The target is a eukaryotic lactoylglutathione lyase: MGSLDSKESPANNPGLHSPPDEATKGYIMQQTMFRIKDPKSTLEFCSRVLGMSLLNKVDVPYMKMTLYMMGYEDVSSAPTDPVEKTIWTFGRPATMELTHFWGTENDPEFKGYHNGNSEPIGFGHIGITVDDMYKACERFESLGVEFVKKPGDGYAFIKDPDGYWIEIFDLNGIRAIVNNLA

The starting design is a 92-residue helical minibinder: MSFQEKLKELFERMDGVQAQRLWERAPEQMLKLHSVLAKFIAQGDFAKLDEEEKEELAETLDEFIEKASDVLSEEEKEELLEIRRNVKEEDQ

Computed backbone of the complex, before any changes:
Amino acid sequence: MGSLDSKESPANNPGLHSPPDEATKGYIMQQTMFRIKDPKSTLEFCSRVLGMSLLNKVDVPYMKMTLYMMGYEDVSSAPTDPVEKTIWTFGRPATMELTHFWGTENDPEFKGYHNGNSEPIGFGHIGITVDDMYKACERFESLGVEFVKKPGDGYAFIKDPDGYWIEIFDLNGIRAIVNNLA
Amino acid sequence: MSFQEKLKELFERMDGVQAQRLWERAPEQMLKLHSVLAKFIAQGDFAKLDEEEKEELAETLDEFIEKASDVLSEEEKEELLEIRRNVKEEDQ
């Protein structure tokens, strides 16, 4: 690999295509899927702690599972027809798909799902921008939320009921971080 | 009873914990089996597979049994092997 000093310096961000291919114009980042042990705990966390709404729910009995779609979109805008509601939901950006295999919540031998923040390292976390990180985290503490990192230095990390990490930040804190890196 | 119906009934007897473990062992095979079941549930007796699809399903079942052997009971393995045989023999 050549460096900038090798006179054949690669362009910044090797591998980046810019502008994006016109064929991708309508793409959105629609969901991230999380396997969950207990939907009662996770639905409460996403709705009560994070303020998300349940956008859609799909039972798949022959696979013994249920899918819950959570997000910040206004569910009161959703169609009432079940087919159209599902289509509407898949047009919503930045949703969480929670996958629950029936019975994991009551199985004493089920050890829970691995997250990528211990060996083997993998998928790390999602991030949520809040209006005021310190006020949000104070509220999270009063609700009994577990922290990986308490607020400071422009960010915090909390855990959901399955131990998945969620990064919390506000835009003022991000500005301070970026100014310090400059 | 069709092999699709037998496959559906086998999965219906499982619980969700076993299903989760099957997804851990054989995720690609579970996805392919899910597609077959979804088509059968949607179309019923009209969910016919052509010869190429039957061959792919037989291979998927072989890989599934091998990869998921520590999650499947011996009875379930025998049922899957019988289903696999019926796929290749068509409906004779």

The site spans two stretches of the target. One presents Tyr62 and Met63 on a helix and Lys64 on a strand. The other runs from Phe101, on a strand, into a loop that includes Trp102, Gly103, Asp107 and Tyr113. The binder meets them with its first three helices.

Every structure and effect described here comes from computational prediction, and none has been confirmed by experiment. Each candidate is built on the running best, initially the starting design, and compared with it.

The first candidate is Val17Gln + Trp23Met, both in the binder's second helix. Val17 rests against the target's Gly103 and Asp107, and Trp23 against its Phe101. The pair is expected to hurt. No reliable bound arrangement emerges, so new contacts are unknown, though giving up a broad aromatic ring beside a phenylalanine is a plausible cost.

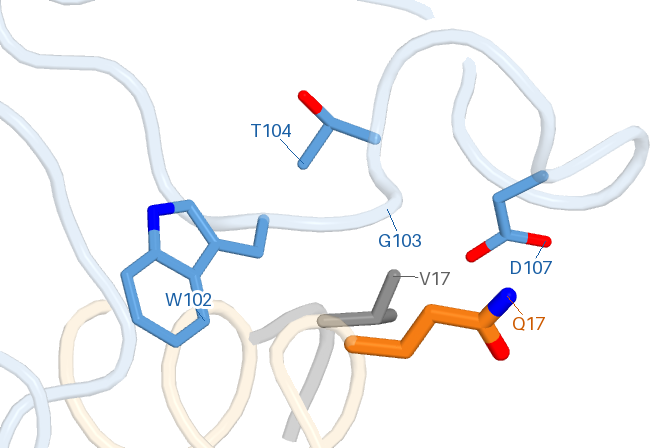
Val17Gln beside target Trp102, Gly103, Thr104 and Asp107, with the old side chain gray, the new one orange and the target's residues blue. Each close-up shows one of several predicted models, with close polar atoms joined by dashes; the text follows the consensus of the predictions, so the two can differ.

Glu12Asp + Gly16Met changes two binder residues that make backbone hydrogen bonds, Glu12 to the target's Lys64 and Gly16 to its Trp102. This is predicted to be deleterious, and the binder's placement becomes uncertain. Glycine lets backbones approach closely, so a methionine may not fit there.

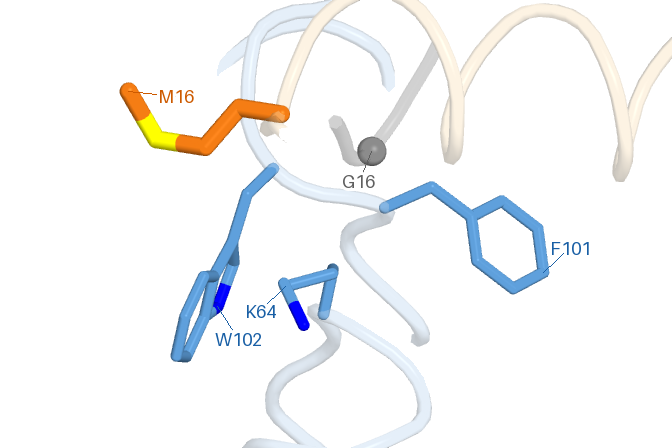
Gly16Met with target Lys64, Phe101 and Trp102.

Met14Tyr + Asp15Glu alters the loop between the binder's first two helices. Both original residues graze the target's Lys64, and Asp15 also brushes its Trp102. The mutations are expected to hurt. Without a trustworthy model of the complex, the contacts offer no explanation.

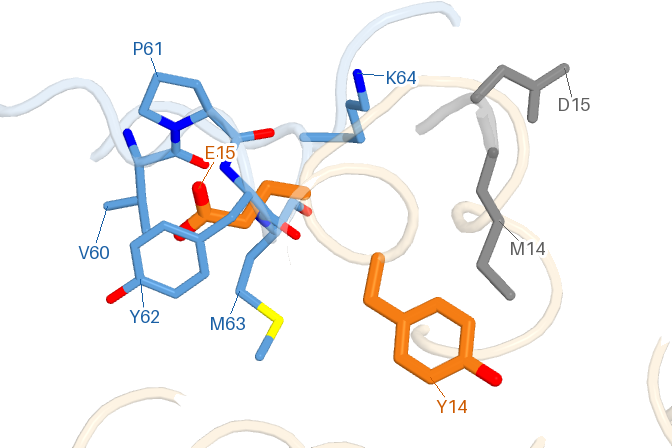
Met14Tyr + Asp15Glu laid onto the earlier design's pose, beside target Val60 through Lys64.

Asp15Ala + Gln20Thr trims the same loop aspartate along with a glutamine that lies against the target's Phe101 and Tyr113. The predicted effect is deleterious, again with no dependable placement. Threonine may be too short to reach those rings, and it is less comfortable in a helix.

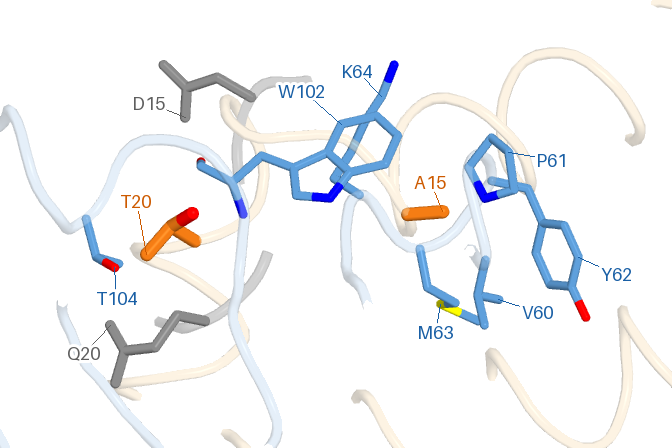
Asp15Ala + Gln20Thr laid onto the earlier design's pose, with target Val60 through Lys64, Trp102 and Thr104.

Phe11Met + Val17Pro + Ile41Val touches three binder helices. Phe11 only skims the target's Tyr62 and Lys64, Val17 sits on its Gly103 and Asp107, and Ile41 leans on its Tyr62. Together they are expected to help, giving a new running best. Met11 now nestles against target Met63, while Pro17 and Val41 keep their predecessors' partners. Binder Glu12 gains contact with target Tyr62, although Ala19 leaves target Phe101 and His34 loses its hydrogen bond to that tyrosine. Flexible methionine may fit better than a rigid ring, but the three contributions cannot be separated.

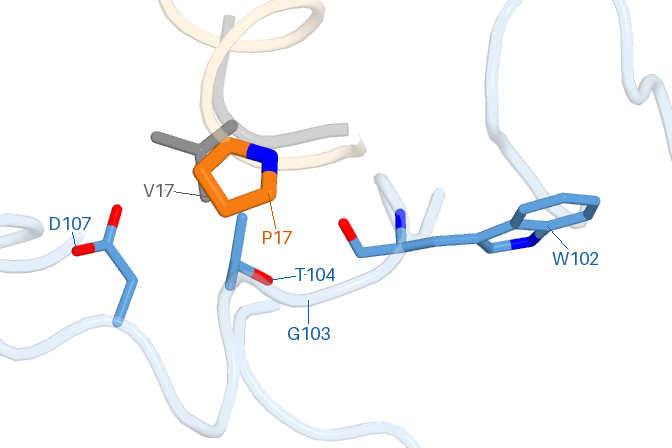
Val17Pro with target Trp102, Gly103, Thr104 and Asp107.

In Phe3Ala + Ala19Val, the binder's Phe3 has no lasting contact with the target, while Ala19 touches target Lys64. This candidate is predicted to be strongly beneficial and is carried forward. Val19 reaches the target's Met63, Lys64 and Phe101, and binder His34 regains its hydrogen bond to target Tyr62. The slightly larger hydrophobic side chain probably fills space between the site's two stretches, though Phe3Ala may also contribute.

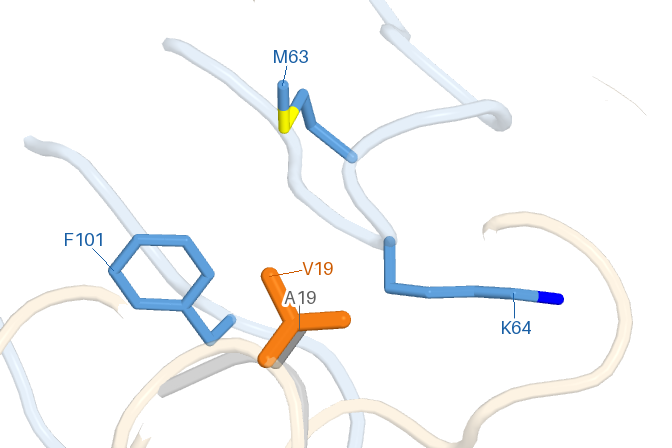
Ala19Val with target Met63, Lys64 and Phe101.

Next comes Leu33Ile + Glu76Gln. The binder's Leu33 makes glancing contact with target Met63, and Glu76 has no regular partner on the target. The pair is predicted to be neutral, so the running best stays. Both replacements are as uninvolved in the interface as the originals, which fits that result.

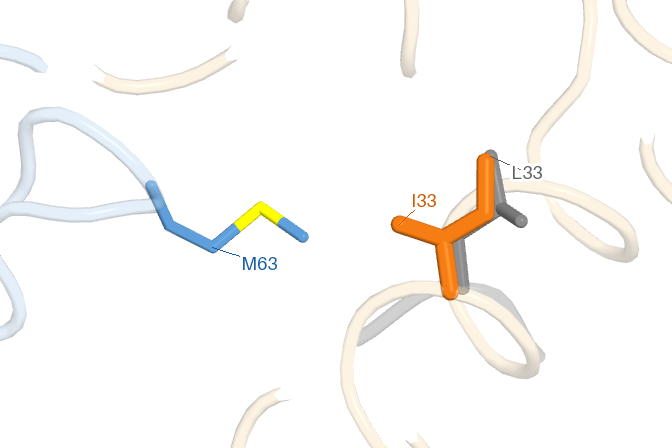
Leu33Ile beside target Met63.

Met30Phe + Ala38Met enlarges two residues of the binder's third helix. Met30 lies against target Met63, and Ala38 just reaches target Tyr62. The combination is expected to hurt considerably. Phe30 and Met38 both press on those same partners, while target Met63 gains contact with binder Trp23 and loses it with Val19. The added bulk may shift an already snug fit.

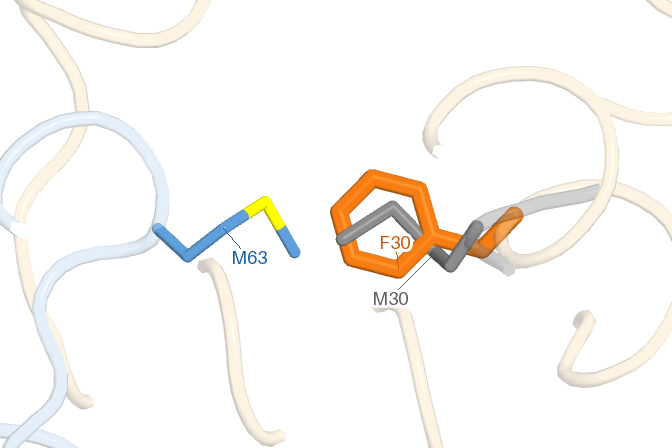
Met30Phe beside target Met63.

His34Tyr + Leu37Phe changes the same helix. His34 hydrogen-bonds to the target's Tyr62 and rests on both it and Met63, while Leu37 also contacts that tyrosine. The prediction is strongly deleterious. The new rings reach further, Tyr34 to target Met65 and Phe37 to target Met63, and binder Met11 gains a backbone hydrogen bond to target Lys64. However, the histidine's hydrogen bond disappears, as do Gly16's bond to target Trp102 and Val19's contact with target Met63. Larger rings may be wedging the surfaces out of register.

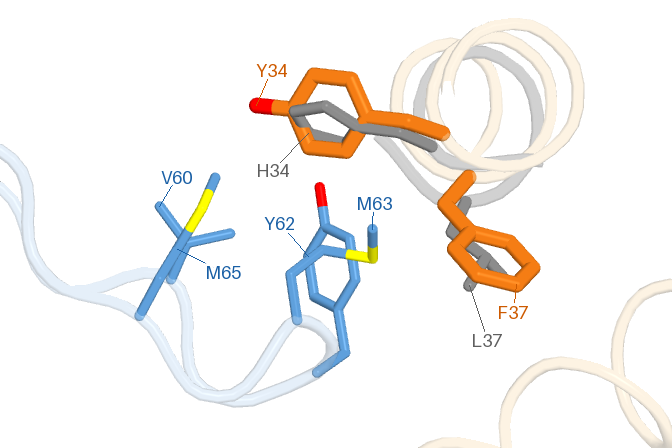
His34Tyr + Leu37Phe with target Val60, Tyr62, Met63 and Met65.

Leu10Ala + Leu33Ile pairs a binder leucine that has no steady target contact with the one that grazes target Met63. It is predicted to be beneficial and becomes the running best. Ile33 still only brushes that methionine, but binder Trp23 now settles against it, and Ala38 gains a backbone hydrogen bond to target Tyr62. A small repacking of the helices could be responsible. Since Leu33Ile was part of a neutral pair earlier, Leu10Ala or the combination seems the likelier cause.

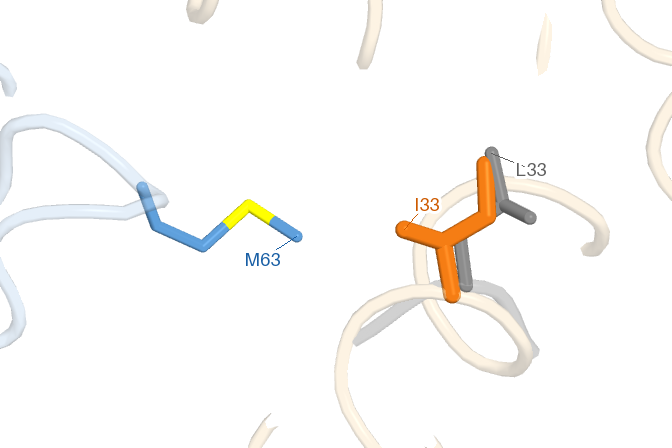
Leu33Ile and the target's Met63.

Asp15Glu + Gln29Glu works at the binder's periphery, where Asp15 skims target Lys64 and Gln29 has no consistent partner. The expected effect is neutral, and neither mutation is kept. Neither glutamate adds a contact. This hints that Met14Tyr was the trouble in the earlier loop candidate, although the surrounding design has since changed.

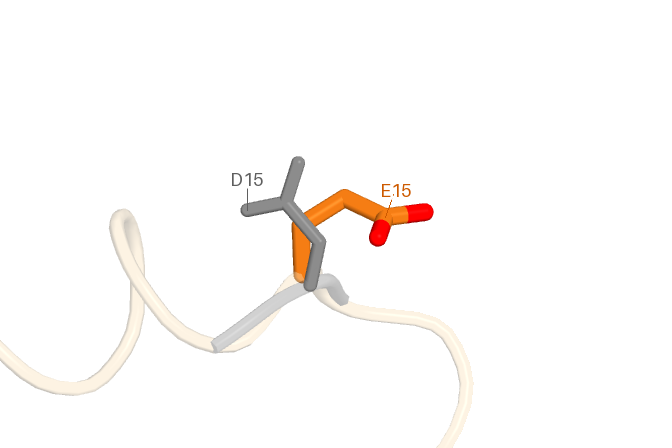
Asp15Glu, with no target residue close enough to be drawn.

Glu12Arg + Gln20Ser + Ala38Val changes three interface residues. Glu12 touches target Tyr62 and makes a backbone hydrogen bond to target Lys64, Gln20 now lies among the target's Phe101, Thr104, Phe110 and Tyr113, and Ala38 has its backbone bond to target Tyr62. The trio is expected to hurt badly, and no reliable complex is predicted. Serine probably cannot span the glutamine's patch, but the charge reversal or the bulkier valine could matter too.

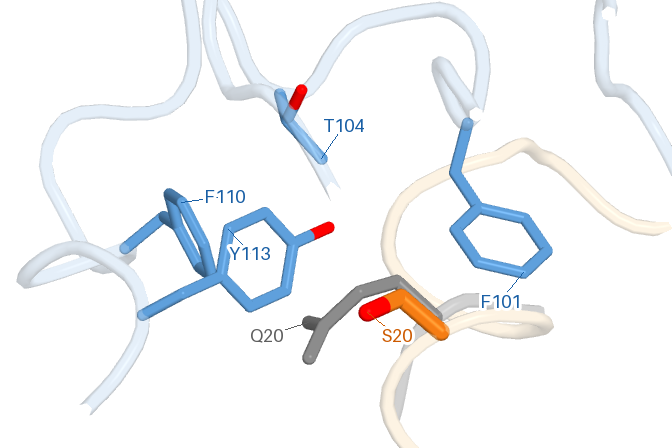
Gln20Ser with target Phe101, Thr104, Phe110 and Tyr113.

With Met11Ala + Leu37Met, the binder gives up a methionine that currently just grazes the target's Tyr62, Met63 and Lys64, and a leucine resting on that tyrosine. This is predicted to be highly deleterious. Met37 keeps the tyrosine contact, but Ala11 no longer reaches target Met63. Binder Met30 also parts from that methionine, and both His34 and Ala38 lose their hydrogen bonds to target Tyr62, suggesting that the third helix has slipped.

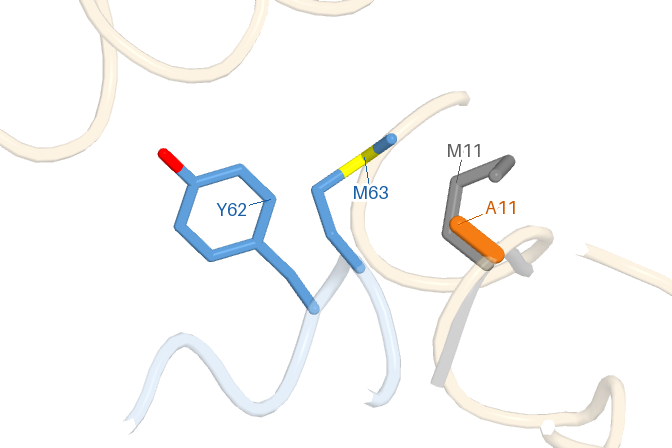
Met11Ala with target Tyr62 and Met63.

Arg21Lys + Phe64Leu replaces an arginine that forms a salt bridge with target Asp107, and a phenylalanine in the binder's fourth helix with no stable target contact. The pair is expected to help and joins the running best. Lys21 gives up the salt bridge and only brushes target Glu109, while Leu64 stays out of the interface. The contacts do not explain the gain, but the salt bridge appears dispensable.

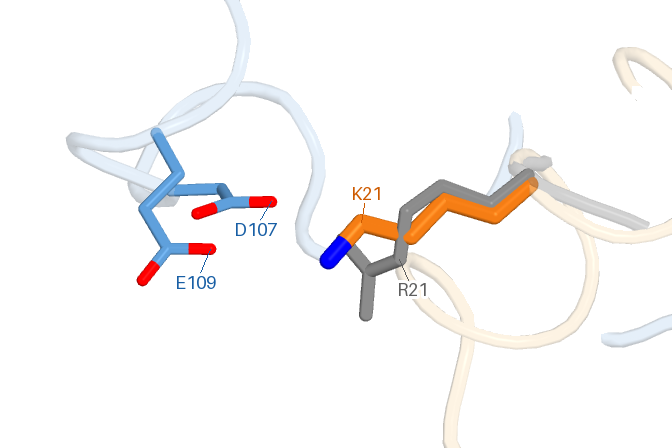
Arg21Lys with target Asp107 and Glu109.

Met11Ser + Gln20Asn shortens two binder side chains. Met11 is once more seated on target Met63, and Gln20 contacts the target's Phe101, Thr104, Phe110 and Tyr113. A large deleterious effect is predicted. Ser11 hydrogen-bonds to the backbone of target Tyr62, and Asn20 to target Tyr113, but the packing against the target's Met63 and Phe110 at these positions is lost. New hydrogen bonds, which must compete with water, may not repay the missing nonpolar contact.

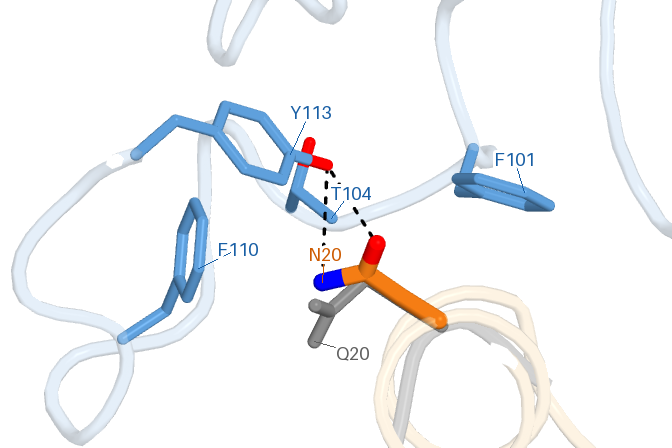
Gln20Asn with target Phe101, Thr104, Phe110 and Tyr113.

Met11Arg + Glu12Ile changes neighbours in the binder's first helix, which lie against the target's Met63 and Tyr62 respectively. These mutations are expected to hurt a great deal. Arg11 moves onto the tyrosine, while Ile12 keeps only the backbone hydrogen bond to target Lys64. A charged side chain is probably a poor substitute for methionine beside this hydrophobic patch, though either mutation could be responsible.

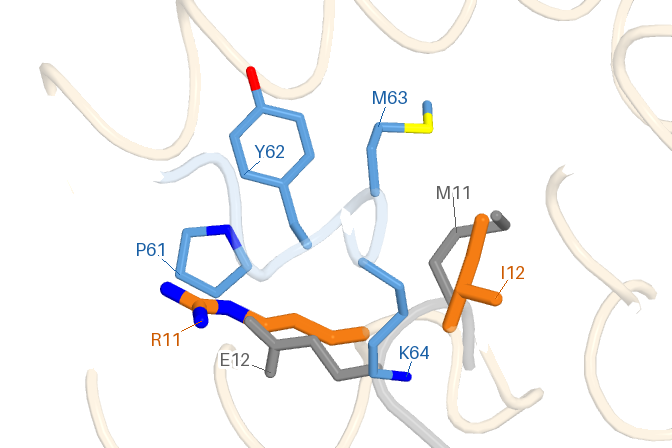
Met11Arg + Glu12Ile with target Pro61, Tyr62, Met63 and Lys64.

The best design overall carries Phe3Ala + Leu10Ala + Phe11Met + Val17Pro + Ala19Val + Arg21Lys + Leu33Ile + Ile41Val + Phe64Leu. Relative to the start, this set is predicted to be strongly beneficial, and the interface is modelled with confidence.

Its sequence is: MSAQEKLKEAMERMDGPQVQKLWERAPEQMLKIHSVLAKFVAQGDFAKLDEEEKEELAETLDELIEKASDVLSEEEKEELLEIRRNVKEEDQ

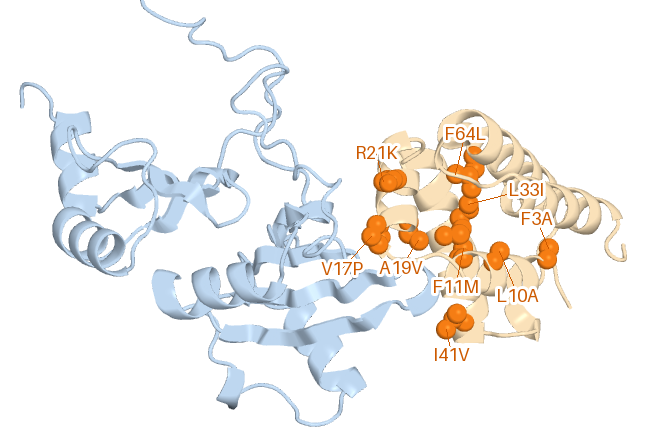
The whole final complex, with the target pale blue, the binder pale orange and side chains that differ from the start as orange spheres.

The predictions favor a binder that closely surrounds the target's Tyr62 and Met63. The methionine is met by hydrophobic side chains, the binder's Met11, Val19, Trp23, Met30 and Ile33. The tyrosine is held by the binder's Glu12, Leu37 and Val41, with hydrogen bonds from His34 and the backbone of a small Ala38. Binder positions 12 and 14 add backbone hydrogen bonds to target Lys64.

Across the site, they favor a compact hydrophobic residue at binder position 19 to bridge the target's Met63 and Phe101, and the length of glutamine at 20 to reach its Phe101, Phe110 and Tyr113. Binder Pro17 sits against the target's Gly103 and Asp107, with no apparent need for a salt bridge there.

Because the mutations came in groups, the cautions are inferences: avoid extra bulk at binder positions 16, 30, 34, 37 and 38, shorter side chains at 20, and small or charged ones at 11. On this surface, the predictions favor preserving a close fit over adding contacts that disturb it.